Side-chain swaps in a nanobody against a bS18 acetyltransferase

The starting design was a nanobody (VHH) modelled with all three CDR loops against the [ribosomal protein bS18]-alanine N-acetyltransferase from Nitrospirota. Every structure and every effect on binding described here came from computation, not experiment.

Target sequence: MEGLIIRELLEYDLPEVVGIENISFTTPWSEILFFNEIYKQRSIARVALIDKRVIGYICANYVADEGHILNLAVHPDFRRKGIAKILVENILEELKETDCRFLYLEVRASNNAARELYEGFGFSVVGTRKKYYNKPEEDAVVMSLRLDSGMLRI

Starting design: ELQLVESGGGLVQAGGSLTVSCAASGSIADVDWMGWSRQAPGKERELVAEITRIGFKSYADTVKGRFTISRDNAKNTLYLQMNSLKPEDTAMYYCAALDLPGGGGRGFQYWGQGTQVTVSG

In silico complex, binder last:
């Protein structure tokens, strides 16, 4: 993707990030959840930009040897261009520098595109959380990826 | 599983003050998000105040400047101090919590049963 930049999500990005969040999800994060992730320790928050415009973001965190992808979105006009894949790759590279050995996430059971994306990274289904999502009510599929354990040698 | 129990509701005169509380069954120190919502008869539930683990706060425009959210991690309790109350603040007030690291994504939201606040006059 020509002109694509990935960098830290910063406070001044939040108007654009919240804009994408509100059009992408029926139960969007509020702005203060993004503030929380920017300043929380062991948190990784990144934006994708084209021509200085925020077009996507990812938020993840980790505790001990477990990580979680909490939020991933790409602006509707920029979907299906590999941007989500690049954002996930960025998180995975960052986690290799930590003690993290396992990465977890949830997706709506009906979200085949997201499930295929994560399966392409080697995530596999490890469970289901009944009635996890709202608007509409829907089960989550829990997916997990085992990370290489050599991250401590950095 | 976190259980939430609200208390402190009641009848109060317009212009008065009231504090409602939300007691959690376990530690809230690592809970990423907590909030207060309200529902008046015949209306949709409205988020009125929210607070994050590291202390960021936000308020609905209808209560900004009058309501203050706070959390006491030592007591595992969330508070909503309501000042300059108006009849329009009459509603059932619900406490909610979301644990992002443990629930992932948009995940597990815990709700209380509510406490009634009635503002007369």
């Amino acid at each position: 993707m020509e002109g694509l930049i990935i960098r830290e999500l910063l406070e001044y990005d939040l108007p654009e990030v919240v804009g994408i969040e509100n059009i992408s999800f029926t139960t969007p994060w509020s702005e203060i959840l993004f503030f929380n992730e920017i300043y929380k320790q062991r948190s990784i928050a990144r934006v994708a930009l084209i021509d200085k415009r925020v077009i996507g973001y990812i938020c993840a965190n980790y505790v001990a040897d477990e990580g979680h992808i909490l939020n991933l979105a790409v602006h509707p006009d920029f979907r299906r261009k590999g941007i989500a894949k690049i954002l996930v790759e960025n998180i995975l590279e960052e986690l290799k520098e930590t003690d993290c050995r396992f990465l977890y996430l949830e997706v709506r059971a009906s979200n085949n595109a997201a499930r295929e994306l994560y399966e392409g990274f080697g995530f596999s289904v490890v469970g289901t959380r009944k009635k996890y999502y709202n608007k509409p009510e829907e089960d989550a599929v829990v997916m997990s990826l085992r990370l290489d354990s050599g991250m401590l040698r950095i | 599983e976190l259980q939430l129990v609200e208390s402190g509701g009641g009848l109060v005169q317009a212009g008065g003050s009231l504090t409602v509380s939300c007691a959690a069954s376990g530690s809230i120190a690592d809970v990423d998000w907590m909030g207060w919502s309200r529902q008046a008869p015949g209306k949709e539930r409205e988020l009125v105040a929210e607070i994050t683990r590291i202390g960021f706060k936000s308020y609905a425009d209808t209560v900004k400047g009058r309501f203050t959210i706070s959390r006491d991690n030592a007591k595992n309790t969330l508070y909503l101090q309501m000042n300059s109350l108006k009849p329009e603040d009459t509603a059932m007030y619900y406490c909610a919590a979301l644990d992002l690291p443990g629930g992932g994504g948009r995940g597990f939201q815990y709700w209380g049963q509510g406490t009634q606040v009635t503002v007369s006059g």

Numbering runs sequentially along each chain, with no antibody scheme, and residues are the binder's unless assigned to the target.

CDR2 lay along a target helix, with T52, I54, F56 and S58 covering target I32, F35, N36 and Y39. E50 hydrogen-bonded to target S30, and R53 sat against target K40. From CDR1, D32 formed a salt bridge with that same lysine, and W33 rested on target L33. In CDR3, L100 met target W29 and L70, R106 paired with target E21, and F108 and the backbones of several glycines engaged target Y132. This design was the first incumbent, the best so far, on which the next swaps were made.

Step 1. The predicted effect of S58Y+G107N on binding was strongly negative. S58 had rested against target I32, and the G107 backbone had hydrogen-bonded to target Y132. The variant could not be placed reliably on the target. Both swaps enlarged small interface residues, so crowding was plausible, but neither could be blamed separately.

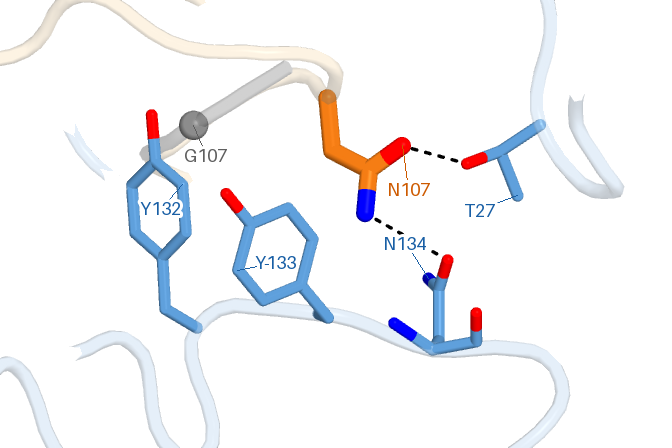
G107N near target T27, Y132, Y133 and N134, with the old residue gray, the new one orange and the target's residues blue. In every panel, a dashed line is a polar contact in that particular model; the text counts only contacts that most of the models share.

Step 2. The thing to know about E50Y is that it greatly weakened the predicted interaction. The glutamate had hydrogen-bonded to target S30 while lying against target I32, and with tyrosine no dependable binding mode emerged. A bulky, neutral ring probably could not reproduce that polar contact in the same space.

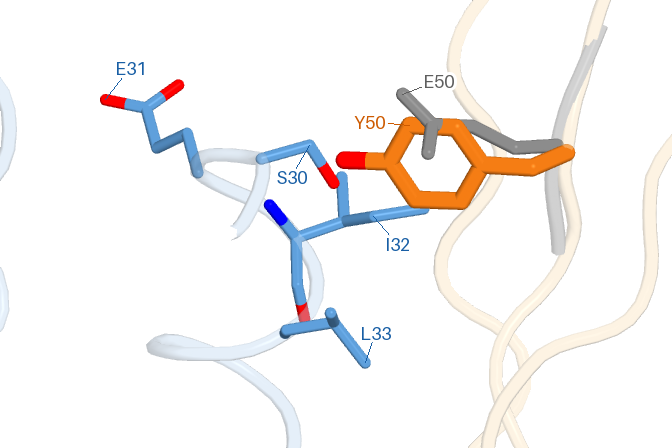
E50Y, laid onto the earlier design's pose, beside target S30, E31, I32 and L33.

Step 3. Against the target, the R53F+G104N variant was predicted to perform on par with the incumbent, which stayed. F53 removed a positive charge beside target K40 but only grazed target N36. N104 kept the backbone hydrogen bond to target Y132 and added bonds to target W29 and Y133. These apparent improvements brought no net gain.

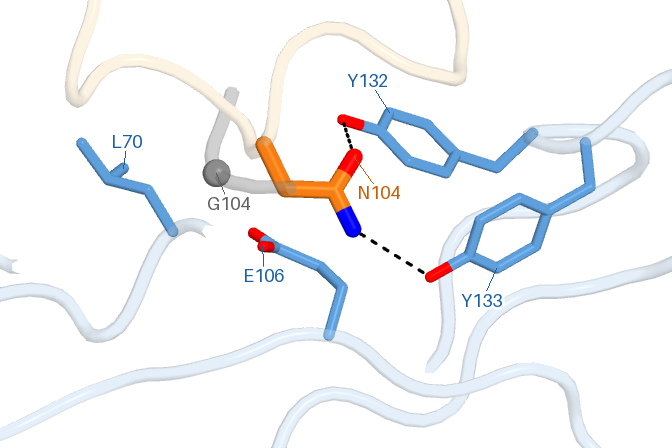
G104N among target L70, E106, Y132 and Y133.

Step 4. From what the model said, T52I+F108P likely had no effect on binding, and it was not kept. I52 still touched target I32 and N36 but lacked threonine's hydrogen bond to the latter, and P108 gave up the contact with target Y132. I54 also lost hold of target N36, while R106 gained target Y133. The contacts did not make clear why the losses cost so little.

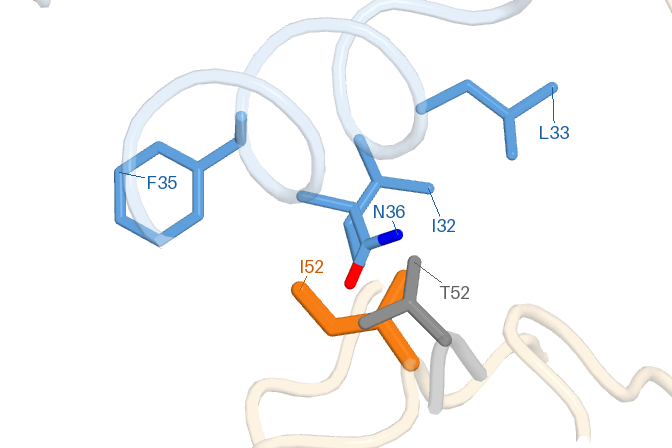
T52I beside target I32, L33, F35 and N36.

Step 5. For F56N+G103H, the direction of predicted binding was steeply downward. F56 had spread across target I32, F35, N36 and Y39, and the G103 backbone had bonded to target Y132. No trustworthy placement remained. Losing the aromatic cover on the helix, forcing a ring into a glycine's place, or both could have been responsible.

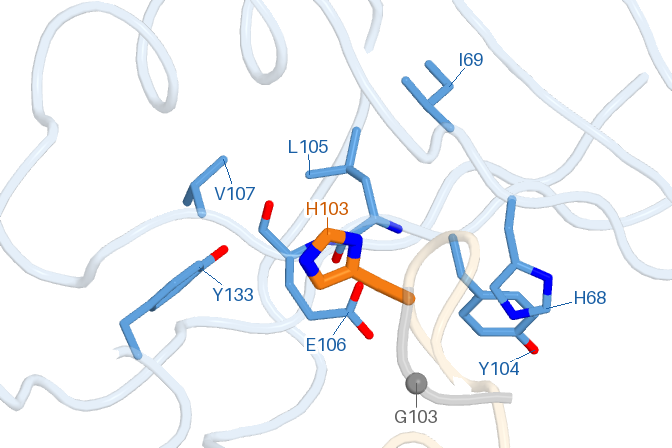
G103H, laid onto the earlier design's pose, near target H68, E106 and Y133.

Step 6. The computed effect of R53L+P101R on binding was positive, and this variant became the incumbent. L53 only brushed target N36 and K40, but it ended the close approach of two positive charges. Where P101 had barely reached target N61, the longer R101 lay against target V63. Elsewhere, R106 gained target Y133 and G104 lost its bond to target Y132. Either charge relief or new packing may have helped, though removing the same charge in step 3 had brought no net gain.

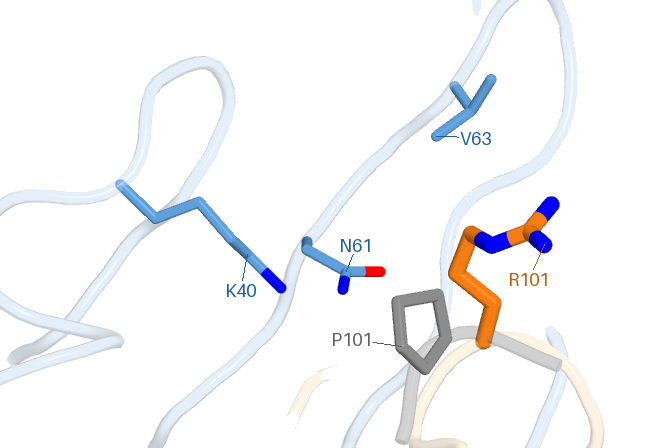
P101R near target K40, N61 and V63.

Step 7. The thing to know about I51V is that it left the predicted interaction about where it was. Isoleucine and valine both merely skimmed target I32, so trimming one carbon presumably changed little at the interface. The incumbent kept I51.

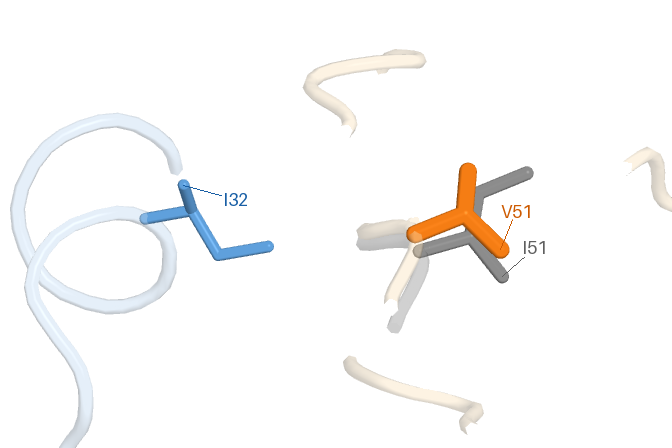
I51V beside target I32.

Step 8. The G102F variant was predicted to perform better against the target than the incumbent, and replaced it. The backbone hydrogen bond to target R129 persisted, and the ring gained no steady contact of its own. Farther away, D32 and the L53 backbone gained hydrogen bonds to target N36, while F56 lost touch with that residue and G103 lost its bond to target Y132. The local contacts did not explain the gain, although replacing a flexible glycine may have steadied the loop.

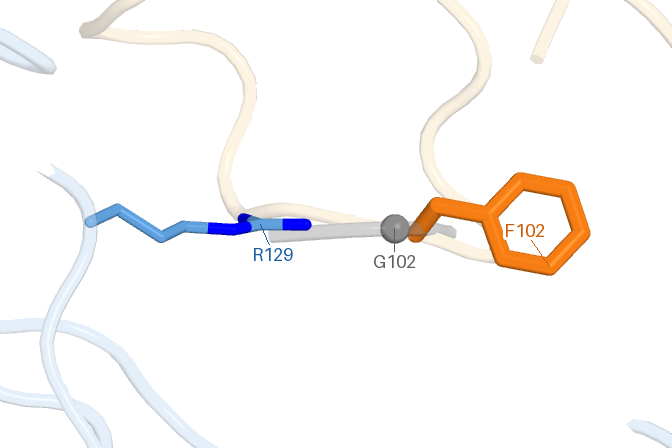
G102F beside target R129.

Step 9. According to the model, E50T+G104E likely diminished binding severely. E50 had held target S30, and the G104 backbone in this incumbent bonded to target W29, E106 and Y132. The variant found no convincing position. Threonine may have been too short to replace E50, and the new glutamate may have been repelled by target E106.

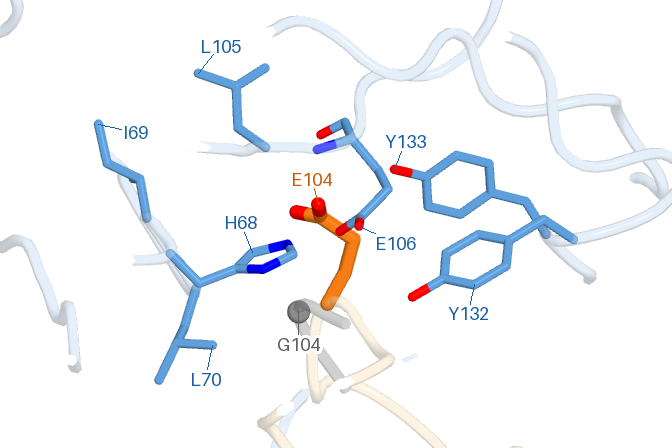
G104E, laid onto the earlier design's pose, among target L70, E106, Y132 and Y133.

Step 10. For E50M, predicted binding pointed sharply downward. The contacts with target S30 and I32 gave way to a complex too uncertain to interpret. Methionine has roughly glutamate's reach but no carboxylate, which suggested that this position needed the polar end group as well as the length.

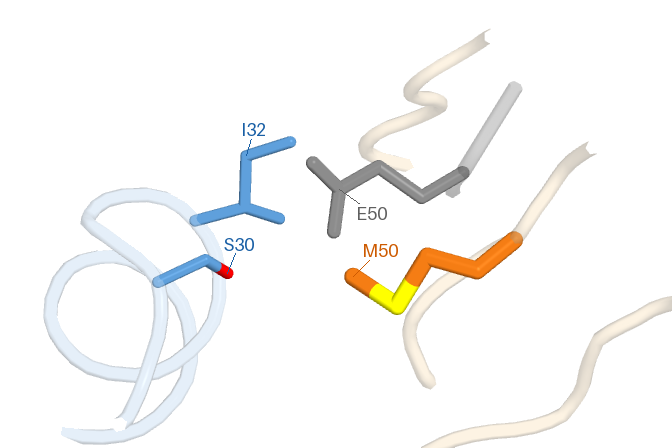
E50M beside target S30 and I32.

Step 11. The modelled effect of R101Y+G104M on binding was strongly negative. Y101 kept the contact with target V63, added target N61 and hydrogen-bonded to target E66. M104 pressed against target E106, R129 and Y132, but glycine's backbone bonds to target W29 and E106 disappeared, as did the F102 bond to target R129. The extra side-chain contact apparently could not repay the disturbed backbone bonding.

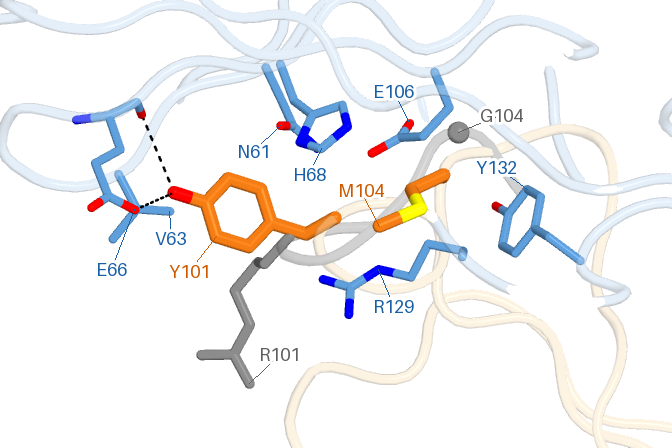
G104M and R101Y with target N61, V63, E66, E106, R129 and Y132.

Step 12. The thing to know about E50S+F108L is that it weakened the computed interaction drastically. E50 had bonded to target S30, and F108 had engaged target Y132 through both packing and a backbone bond. The variant had no reliable placement. Earlier single swaps made the loss of E50 a sufficient suspect, leaving the leucine's role unknown.

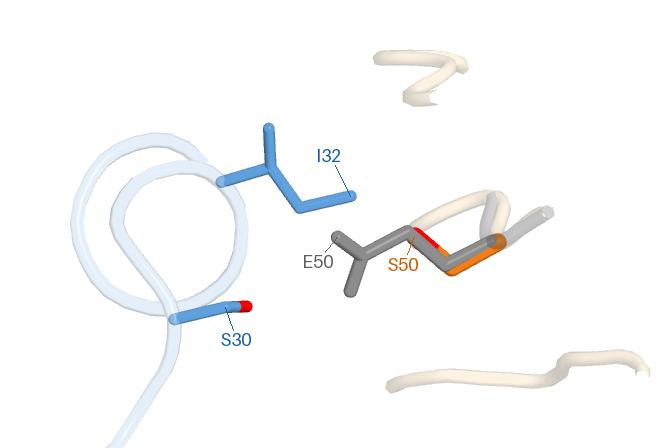
E50S, laid onto the earlier design's pose, beside target S30 and I32.

Step 13. Against the target, the R106V variant was predicted to perform worse than the incumbent. Arginine had formed a salt bridge with target E21, lain against target F25 and T27, and hydrogen-bonded to target T27 and N71. Valine traded all of this for contact with target Y132 and Y133, probably because it lacked both the reach and the charged tip.

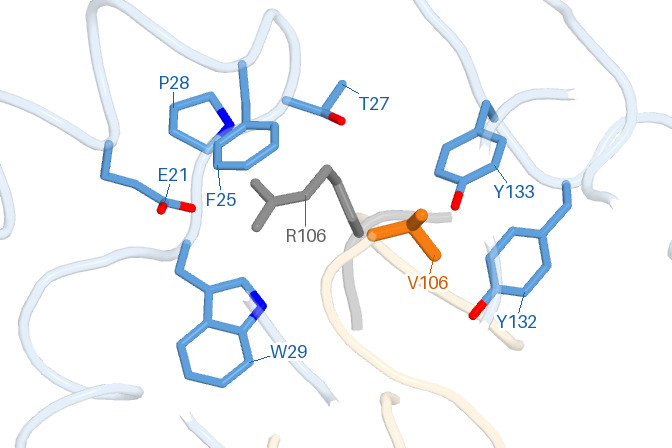
R106V with target E21, F25, T27, Y132 and Y133.

Step 14. From what the model said, G104Y+G105V likely reduced binding by a wide margin. Y104 contacted target W29 and L70 but lost the backbone bond to target E106. V105 leaned on target Y132, which G105 had only grazed, while F108 lost its packing there and L100 left target E37. Filling in adjacent glycines may have distorted the loop.

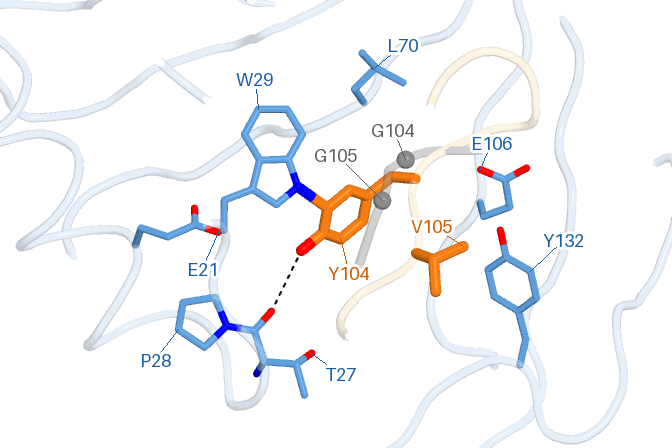
G104Y and G105V near target W29, L70, E106 and Y132.

Step 15. With D32K+I54T, the predicted direction of binding was far downward. D32 had bonded to target N36 and paired with target K40, while I54 had lain against target N36 and Y39. The model could not settle on a bound arrangement. Reversing the charge beside a lysine and shrinking a hydrophobic contact were both plausible causes.

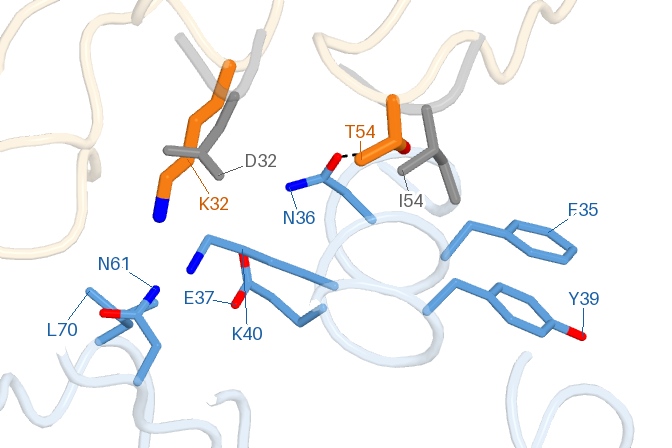
D32K and I54T near target N36, E37, Y39 and K40.

Step 16. The predicted effect of E50Y+F108Y on binding was heavily negative. With no credible placement, the fate of the contacts from E50 to target S30 and from F108 to target Y132 could not be read. E50Y had already done comparable damage alone, and adding a hydroxyl to the ring at 108 did not rescue it.

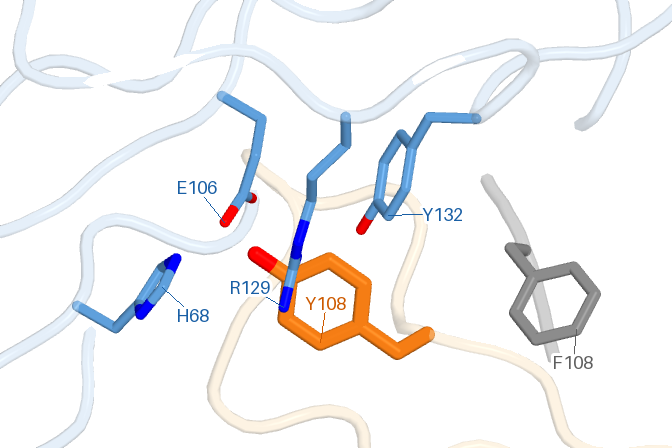
F108Y, laid onto the earlier design's pose, near target H68, E106, R129 and Y132.

Step 17. The thing to know about D32R+G104I is that it greatly weakened the modelled interaction. R32 gained a salt bridge with target E37 but now faced target K40 with a like charge. I104 lost glycine's backbone bonds and scarcely reached target E106 and Y132. L100 also came away from target E37 and L70, and R101 from target V63. New packing by W33, F56 and F102 evidently did not compensate.

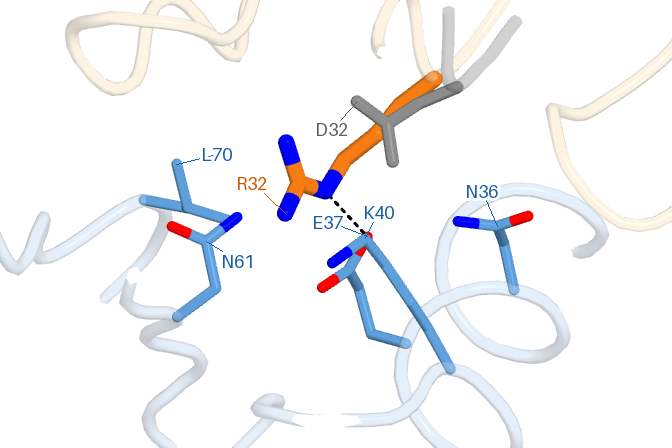
D32R near target N36, E37 and K40.

Step 18. The T52V+G107V variant was predicted to perform better against the target than the incumbent, and took its place. T52 no longer hydrogen-bonded to target N36 in that incumbent, and the similarly shaped valine kept target I32 and N36 while adding target L33. V107 settled against target Y132 and Y133, which glycine had only brushed. I54 gained target K40, and F108 lost its packing on target Y132. Better hydrophobic contact probably helped, though neither valine was tested alone.

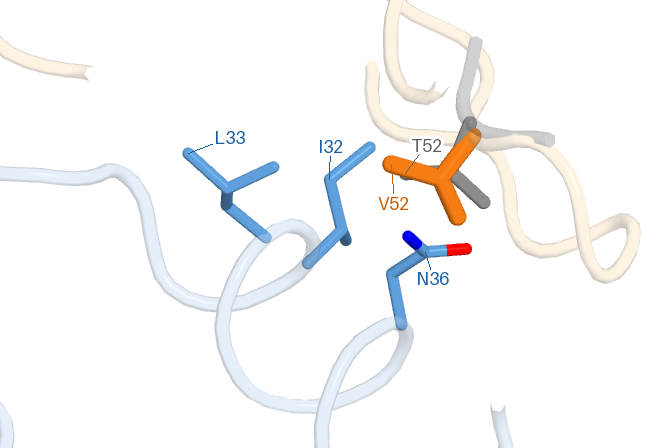
T52V beside target I32, L33 and N36.

The best design overall carried T52V+R53L+P101R+G102F+G107V. Its interface was modelled with confidence, and its predicted binding was far better than that of the start.

Final design: ELQLVESGGGLVQAGGSLTVSCAASGSIADVDWMGWSRQAPGKERELVAEIVLIGFKSYADTVKGRFTISRDNAKNTLYLQMNSLKPEDTAMYYCAALDLRFGGGRVFQYWGQGTQVTVSG

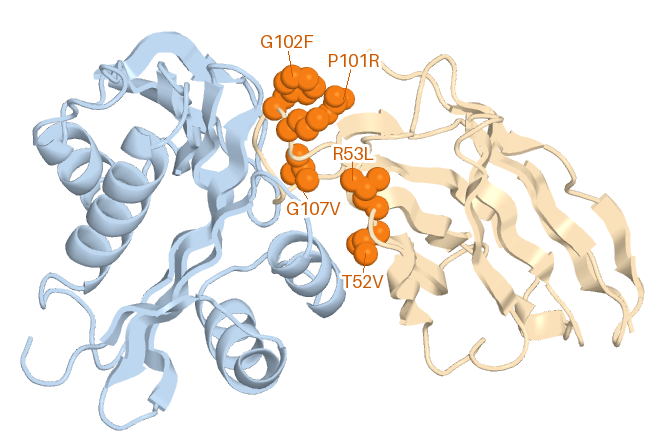
The whole final complex, with the target pale blue, the binder pale orange and the side chains that differ from the start as orange spheres.

Along the target helix, the predictions favored hydrophobic cover bordered by polar contacts. W33, V52, I54 and F56 supplied the cover, D32 paired with target K40, and E50 bonded to target S30. Glutamate at 50 was the clearest preference, since every variant without it fared far worse, including the single swaps. The best design had a neutral residue at 53, and positive residues at 32 appeared only in poorly ranked pairs, so positive charge near target K40 looked worth avoiding.

In CDR3, the predictions favored arginine at 106, reaching target E21, and phenylalanine over glycine at 102, each supported by a single swap. L100 provided broad hydrophobic contact, while R101 against target V63 and V107 against target Y132 and Y133 each arrived in a favorable pair. Position 104 looked safest as glycine, with its backbone free to bond to target E106. Asparagine was tolerated there, but bulky hydrophobic, aromatic or acidic replacements accompanied large losses, always alongside another swap. The trade to avoid, by these predictions, was gaining side-chain contact at the expense of E50, R106 or the backbone fit of this loop.